Mutational analysis of a minibinder against a Campylobacter concisus Sel1 repeat protein

The site on this Sel1 repeat family protein from Campylobacter concisus poses a problem of mixed chemistry. Its largely helical surface places aliphatic and aromatic side chains beside charged ones, so a binder must cover nonpolar groups without leaving charges buried and unpaired. The binder examined here is a helical protein of 74 residues.

Target sequence: MALANFIQEELGDEVQSFAINNTLCNKKYAPGCYNVGWMIERTGGDIGEMMEYYERSCKLGYVGGCARAAWLYEGNFNENRYEQVKKDAKKAKQMRKKACELGDKQSC

Starting binder sequence: MSLYEKLSKEDRLILIEALEEVAKDKAKEEGNEKAIAIAERGEKEMEKWAEENPGATVADVLKAYKAVKKRLAQ

Folding the sequences together gives this model.
């Protein structure tokens, strides 16, 4: 259950949930960065920002961010909204390698 | 699940700091001096709570945060 959903449900304020997770991300709490990326994705926000947050969460050690960024760079989506993500097999491989190191055996 | 992961001492403090920082920013933006004071006092109480509750999960911290904030707002 994502922290963003819990905060939104318990605190009742989507803007506050974004602010809390962004503050967490700035304090190097990796799941906070992932949650911001996910919120941008869900609301149809800027794709470049979404990718930056997912990659930051990966760099900080959150496997979910690595896997999501890799999937997007691999171009395995059918949705038009992701068309702005330029396929990048090299970045995808780097993200999969990091995910493997973090314990995601599927990425190995 | 991230809500049910036990948090290190550092992560408990980071979560508390983020919750109260956002609350203070909102209170300052609104000019609400009472809410600023509640957030500042709540942060101190939550930091003590975090020391007393090793192994707390994200859900535990959020639940305690809500309870402290309600009590201080009375």
């Amino acid at each position: 259950m994502a922290l963003a959903n819990f905060i939104q449900e318990e605190l009742g304020d989507e803007v506050q949930s974004f602010a809390i997770n962004n503050t967490l991300c700035n304090k190097k709490y990796a799941p906070g960065c992932y949650n911001v990326g996910w919120m941008i994705e869900r609301t149809g926000g800027d794709i470049g920002e979404m990718m930056e947050y997912y990659e930051r969460s990966c760099k900080l050690g959150y496997v979910g961010g690595c896997a999501r960024a890799a999937w997007l760079y691999e171009g395995n989506f059918n949705e038009n909204r992701y068309e702005q993500v330029k396929k990048d097999a090299k970045k995808a491989k780097q993200m999969r390698k990091k995910a493997c190191e973090l314990g995601d055996k599927q990425s190995c | 699940m991230s809500l049910y992961e036990k948090l290190s001492k550092e992560d408990r403090l980071i979560l508390i700091e983020a919750l109260e920082e956002v609350a203070k920013d909102k209170a300052k933006e609104e000019g609400n001096e009472k809410a600023i004071a509640i957030a500042e006092r709540g942060e101190k109480e939550m930091e003590k709570w975090a020391e007393e509750n090793p192994g707390a999960t994200v859900a535990d911290v959020l639940k305690a945060y809500k309870a402290v904030k309600k009590r201080l707002a009375q």

All structures and outcomes below are computed rather than measured, and real binding may differ. Each design is made from, and compared with, the best sequence so far, called the parent sequence.

The first design combines K26R and Y65P. Binder Lys26, in helix 1, forms a salt bridge with target Asp13, and Tyr65, in helix 3, grazes target Leu11. Carrying both, the binder forms a predicted interaction far weaker than that of the parent sequence. No reliable binding geometry emerges. Proline lacks a backbone amide hydrogen and probably disrupts helix 3, although its effect is not isolated.

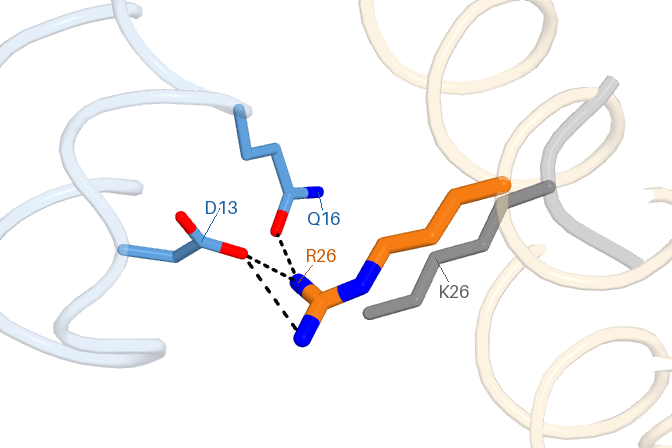
K26R is shown near target Asp13 and Gln16, with the old side chain gray, the new one orange and target residues blue. The close-ups each come from a single predicted structure, whose polar contacts are dashed; the discussion ignores those that don't recur across predictions.

Design 2 pairs L3F with K66N. Binder Leu3, in the N-terminal loop, rests on target Met1 and Phe6, while Lys66 in helix 3 pairs with target Glu10. The change is predicted to be roughly neutral for binding and is not kept. Phe3 adds target Ala2 and Leu3 to the old contacts, and Asn66 hydrogen bonds to Glu10. Broader packing may offset the lost salt bridge.

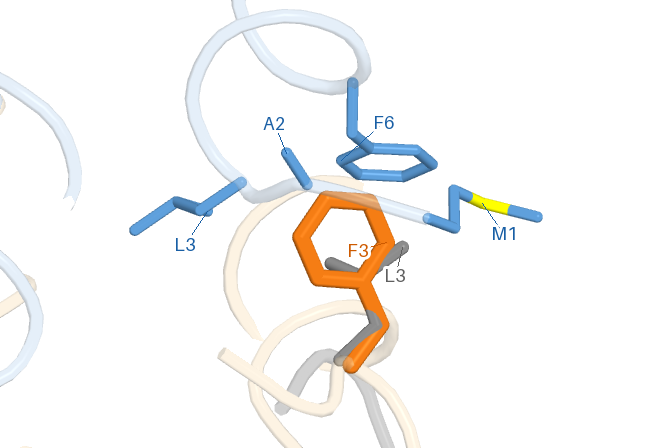
L3F is shown with target Met1, Ala2, Leu3 and Phe6.

Design 3 introduces D11M, where binder Asp11 in helix 1 lies against target Tyr29, and K66R, at the salt bridge to target Glu10. Relative to the parent sequence, the binder is severely impaired in predicted binding. It cannot be placed with confidence, so contacts offer no explanation.

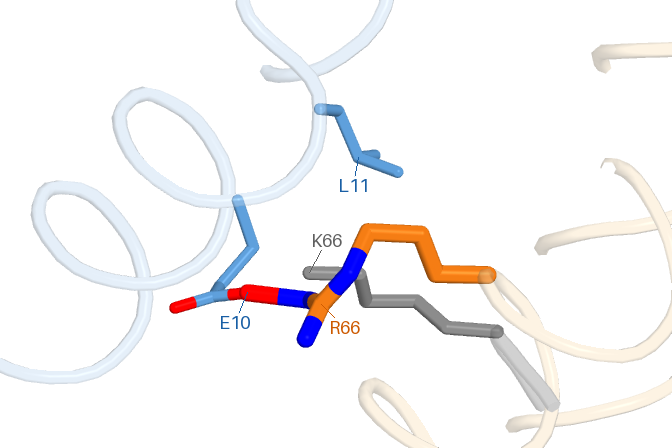
K66R is shown with target Glu10 and Leu11.

Design 4 alters helix 1 with A18F and E21W. Binder Ala18 sits against target Thr23 and Leu24, and Glu21 pairs with target Lys27. The modelled interaction is much weaker than that of the parent sequence, with no dependable arrangement of the chains. The large rings may crowd the target helix, and tryptophan cannot replace the salt bridge.

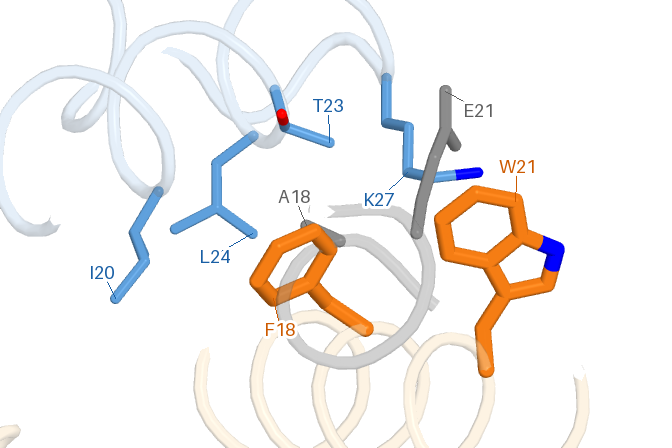
A18F and E21W are shown with target Ile20, Thr23, Leu24 and Lys27.

Design 5 carries L3V and V58T. Binder Leu3 contacts target Met1 and Phe6, while Val58 in helix 3 only brushes target Leu3 and Tyr29. The change is predicted to help binding, and both mutations enter the parent sequence. Val3 now meets target Leu3 and Phe6, Thr58 meets target Leu3, and binder Ala59 settles against Phe6. The binder may sit more snugly on this nonpolar patch, through either mutation or both.

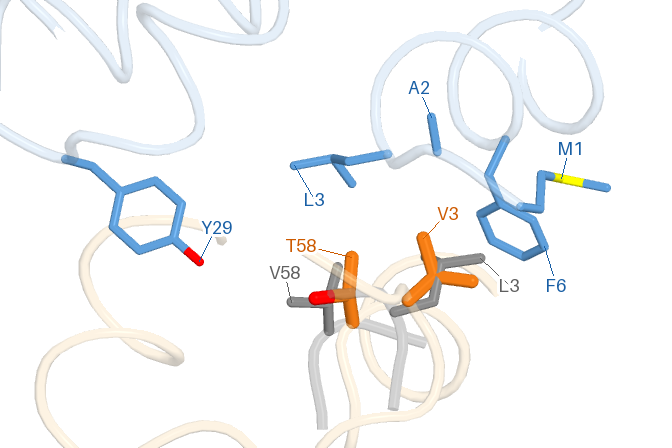
L3V and V58T are shown with target Met1, Ala2, Leu3, Phe6 and Tyr29.

Design 6 applies A18V and E21R to the binder alanine facing target Thr23 and Leu24 and the glutamate paired with target Lys27. The binder is greatly impaired in predicted binding and has no well-defined placement. Branched valine may be too bulky here, and arginine would bring positive charge toward Lys27.

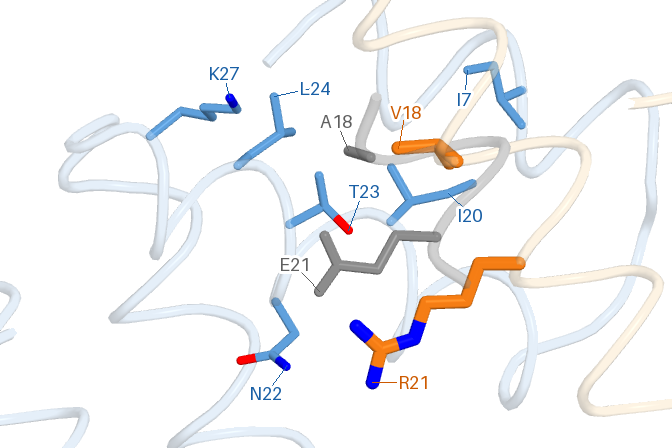
A18V and E21R are shown with target Ile7, Ile20, Asn22, Thr23, Leu24 and Lys27.

Design 7 places L62I and K63M in helix 3. Binder Leu62 touches target Phe6 and Ile7, whereas Lys63 has no consistent partner. The computed interaction is stronger than that of the parent sequence, and both mutations are carried forward. Ile62 contacts target Phe6 and Leu11, and Met63 lies along Phe6 and Glu10, although binder Thr58 loosens from target Leu3. Fuller nonpolar cover of the Phe6 ring plausibly explains the joint gain.

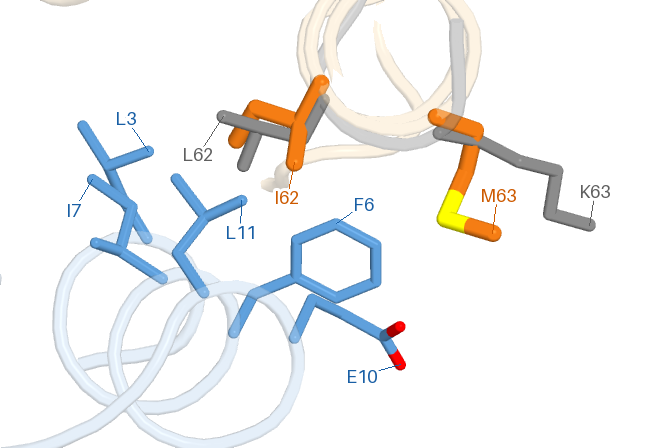
L62I and K63M are shown with target Leu3, Phe6, Ile7, Glu10 and Leu11.

In design 8, E17D and E21W replace the helix 1 glutamates that form salt bridges with target Lys27. The change is expected to hurt binding severely. No credible complex results, perhaps because shortening one acid and removing the other leaves Lys27 poorly paired.

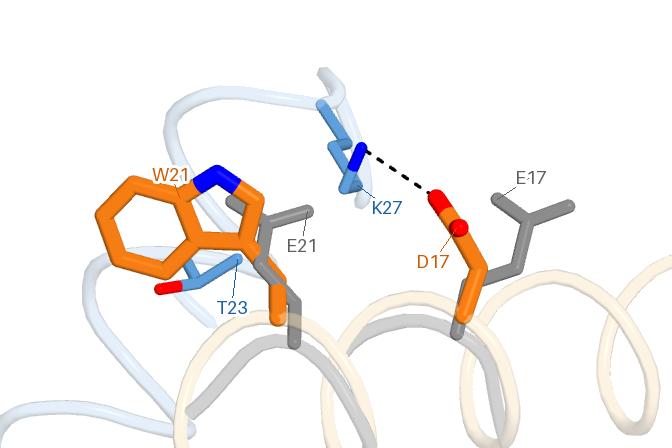
E21W and E17D are shown with target Thr23 and Lys27.

Design 9 restores two starting residues through V3L and I62L. Binder Val3 contacts target Leu3 and Phe6, and Ile62 contacts Phe6 and Leu11. The binder is markedly impaired in modelled binding. Its Leu3 additionally reaches target Ala2, and Leu62 trades target Leu11 for Ile7. Binder Met1 gains target Leu3, but Met1, Ala59 and Lys66 lose their packing against target Tyr62, Phe6 and Glu10, respectively. Side-chain shape thus seems to affect how the surrounding interface fits.

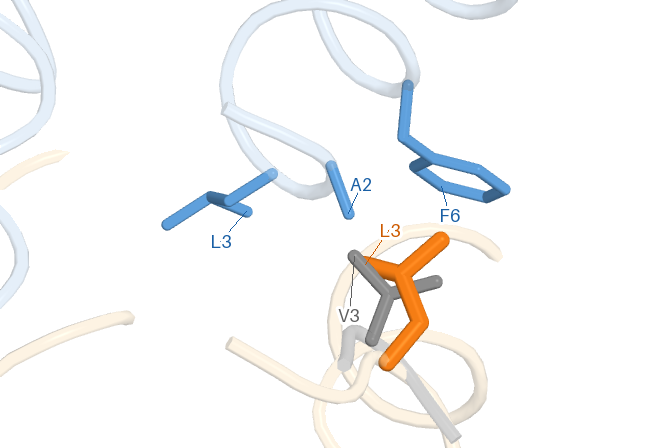
V3L is shown with target Ala2, Leu3 and Phe6.

Design 10 combines E17Q, at a salt bridge to target Lys27, with A18V, opposite target Thr23 and Leu24. The predicted interaction is far weaker than that of the parent sequence. Val18 adds contacts with target Ile20 and Lys27, but Gln17 has no stable partner and binder Ile14 loses Lys27. The lost charge and a valine wedged between the helices may both contribute.

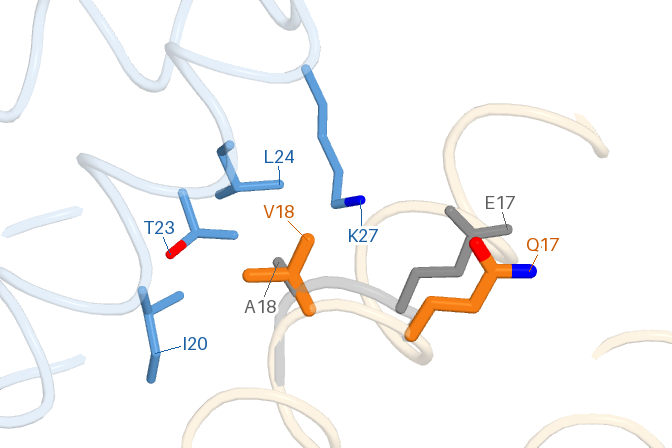
A18V and E17Q are shown with target Ile20, Thr23, Leu24 and Lys27.

Design 11 carries M1I and I14D. Binder Met1 lies against target Pro31 and Tyr62, with a backbone hydrogen bond to the latter, and Ile14 in helix 1 leans on target Lys27. The change is predicted to hurt binding greatly. Both positions keep their packing partners and binder Lys26 gains a salt bridge to target Asp13, but the hydrogen bond disappears. That loss may matter, as may aspartate's poor match to the aliphatic part of Lys27.

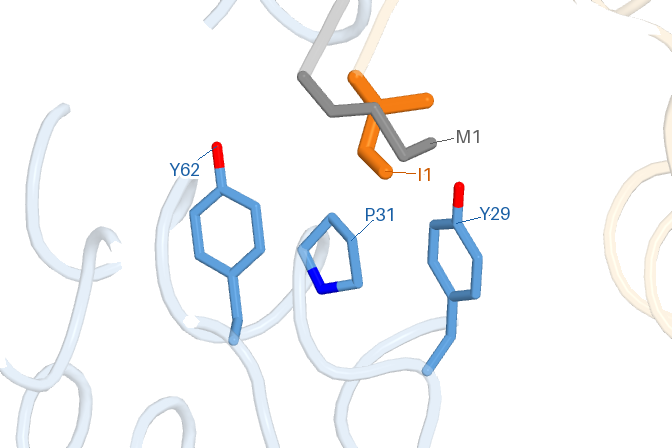
M1I is shown with target Tyr29, Pro31 and Tyr62.

Design 12 makes M1W, at the contact with target Pro31 and Tyr62, and E17D, at a salt bridge to target Lys27. The binder is strongly impaired in computed binding. Yet the old interactions persist and Trp1 also reaches target Leu3 and Tyr29, so the contacts do not explain the result.

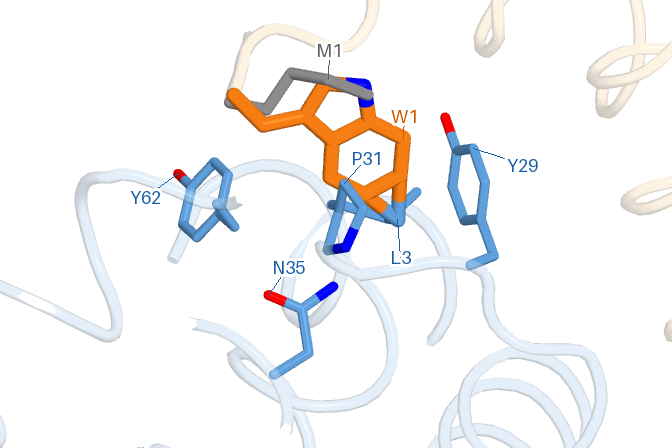
M1W is shown with target Leu3, Tyr29, Pro31, Asn35 and Tyr62.

Design 13 joins L19T to I62L. Binder Leu19 in helix 1 covers target Ile20, and Ile62 touches target Phe6 and Leu11. The expected interaction is much weaker than that of the parent sequence. Thr19 scarcely reaches Ile20 and Leu62 again shifts from Leu11 to target Ile7, although binder Ala18 gains target Lys27. Poorer nonpolar packing on both helices is a likely cause.

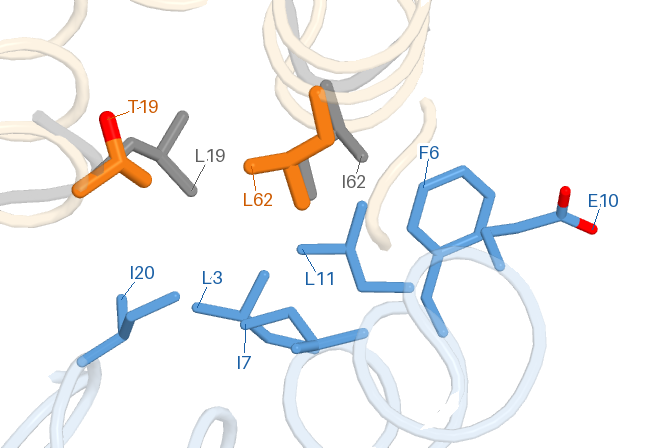
I62L and L19T are shown with target Leu3, Phe6, Ile7, Glu10, Leu11 and Ile20.

Design 14 pairs V3E, facing target Leu3 and Phe6, with I62L, facing target Phe6 and Leu11. The change hurts predicted binding. Glu3 retains only Phe6, Leu62 contacts Phe6 and target Ile7, and binder Met63 loses target Glu10. The decline is smaller than with V3L and I62L, so charge at position 3 is not clearly responsible, and the recurring Leu62 may contribute.

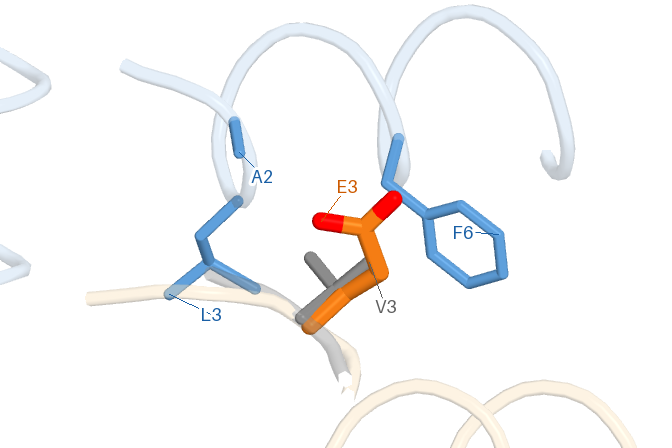
V3E is shown with target Ala2, Leu3 and Phe6.

Design 15 introduces V22A and E51K. Binder Val22 in helix 1 meets target Ala19 and Ile20, while Glu51 in helix 2 makes no lasting target contact. The binder is heavily impaired in predicted binding. Ala22 keeps the same partners and Lys51 gains none, leaving the loss unexplained by contacts alone. Less buried surface or altered electrostatics could be involved.

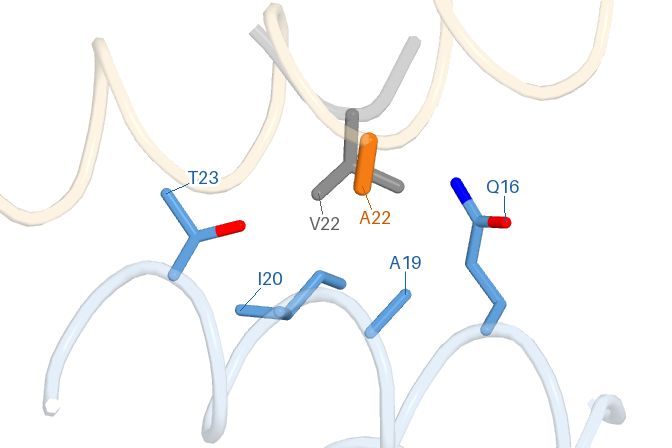
V22A is shown with target Gln16, Ala19, Ile20 and Thr23.

Design 16 carries L7I and I62A. Binder Leu7, in a loop, skims target Tyr29, and Ile62 spans target Phe6 and Leu11. The modelled interaction is far weaker than that of the parent sequence. Ile7 of the binder has no persistent contact, and Ala62 keeps only Phe6. Binder Thr58 regains target Leu3, but Met1 and Lys66 lose packing against target Tyr62 and Leu11, respectively. Alanine probably underfills the space that isoleucine occupies.

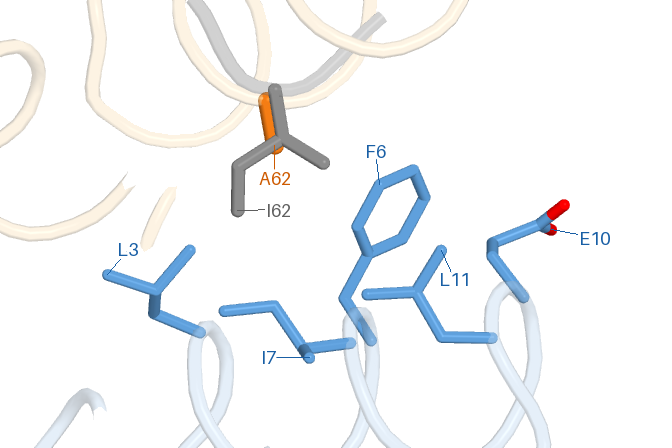
I62A is shown with target Leu3, Phe6, Ile7, Glu10 and Leu11.

Design 17 makes Y4D and A59D. Binder Tyr4, in the N-terminal loop, lightly touches target Phe6, and Ala59 in helix 3 rests on the same ring. The change is computed to hurt binding. Asp4 is disengaged, while Asp59 stays on Phe6 but approaches target Glu10, suggesting charge repulsion. Some packing against target Tyr62 and Leu11 is also lost, although binder Thr58 regains target Leu3.

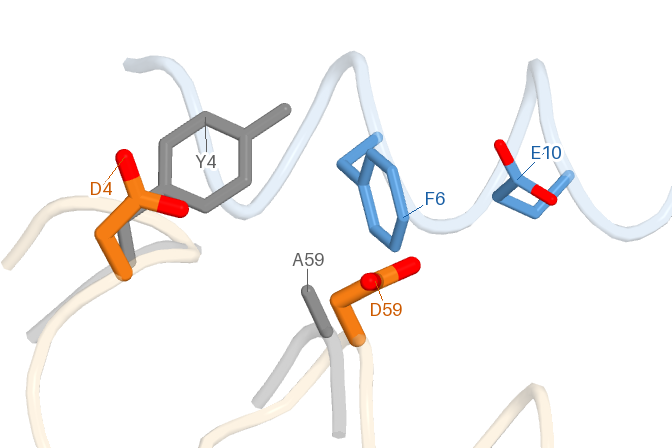
A59D and Y4D are shown with target Phe6 and Glu10.

Design 18 combines L15W and T58V. Binder Leu15 in helix 1 contacts target Leu24, and Thr58 only grazes target Leu3. The binder is improved in predicted binding and becomes the parent sequence. Trp15 spans target Leu3, Ile7, Leu24 and Tyr29 and hydrogen bonds to Tyr29, while Val58 remains peripheral. Binder Ala18 gains target Lys27, and Met63 loses target Glu10. The indole, a broad ring with a hydrogen-bond donor, plausibly fills space between the target helices, though its effect is not separated from that of T58V.

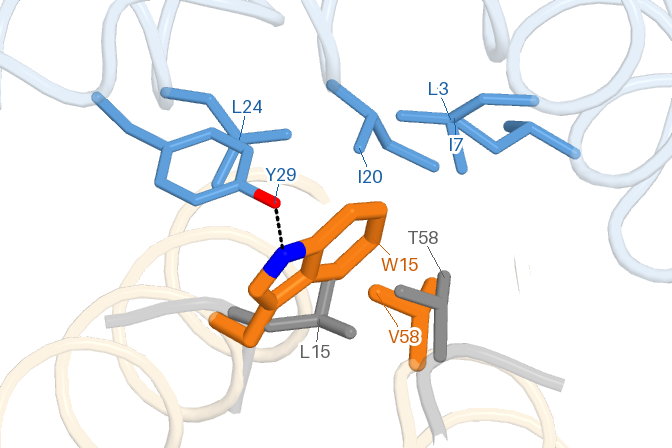
L15W and T58V are shown with target Leu3, Ile7, Ile20, Leu24 and Tyr29.

Design 19 carries E21R and K66F. Binder Glu21 touches target Thr23 and pairs with Lys27. Binder Lys66 lies along target Glu10 and Leu11, engaging Glu10 through a salt bridge and a hydrogen bond to its backbone. The predicted interaction is much weaker than that of the parent sequence. Arg21 sits near the like-charged Lys27, Phe66 contacts target Glu14 instead, and binder Ala18, Ala59 and Tyr65 lose packing. Loss of charge complementarity on both helices is the likely reason.

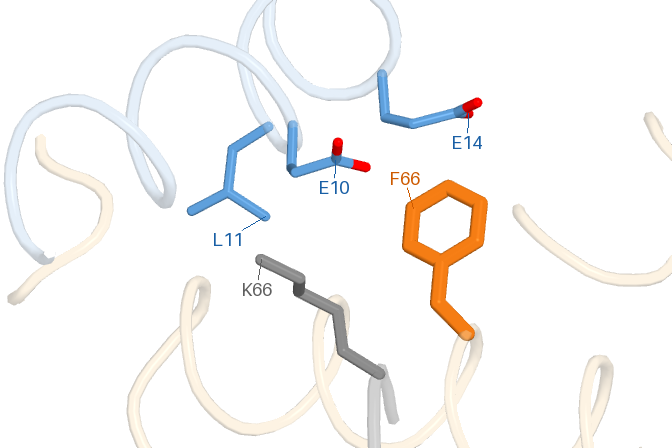
K66F is shown with target Glu10, Leu11 and Glu14.

The best sequence overall is design 18, which carries L3V, L15W, L62I and K63M, with position 58 returned to valine. It is predicted to bind far better than the starting binder, and its interface is modelled with confidence.

Final binder sequence: MSVYEKLSKEDRLIWIEALEEVAKDKAKEEGNEKAIAIAERGEKEMEKWAEENPGATVADVIMAYKAVKKRLAQ

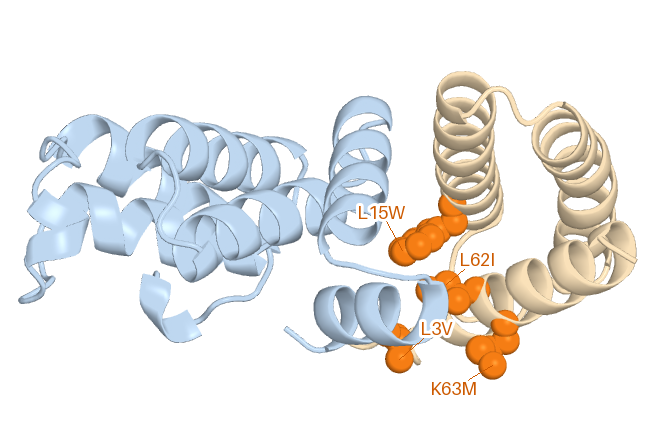
The final complex is shown with the target pale blue, the binder pale orange and side chains that differ from the start as orange spheres.

Against this target, the predictions favor closely fitted nonpolar side chains bordered by complementary charges. Binder position 15 suits tryptophan, which reaches target Leu3, Ile7, Leu24 and Tyr29. Around target Phe6, the favored binder combination is Val3, Ala59, Ile62 and Met63, with Ile62 and Tyr65 also covering target Leu11. Helix 1 fares best with a small Ala18 and with aliphatic Leu19 and Val22 over target Ile20. Binder Ile14, Glu17 and Glu21 supply packing and negative charge for target Lys27, and binder Met1 holds target Pro31 and Tyr62. Binder Lys66 complements target Glu10, although asparagine is tolerated there alongside L3F.

The predictions disfavor proline within helix 3, added bulk at binder position 18, shortened or missing acids at 17 and 21, smaller residues at 19 and 22, leucine or alanine at 62, and aspartate at 14 or 59. These preferences are inferred from paired mutations, so none is established alone. Additional contacts do not by themselves improve predicted binding, and a larger side chain appears most useful where it fits without displacing the neighboring packing and salt bridges.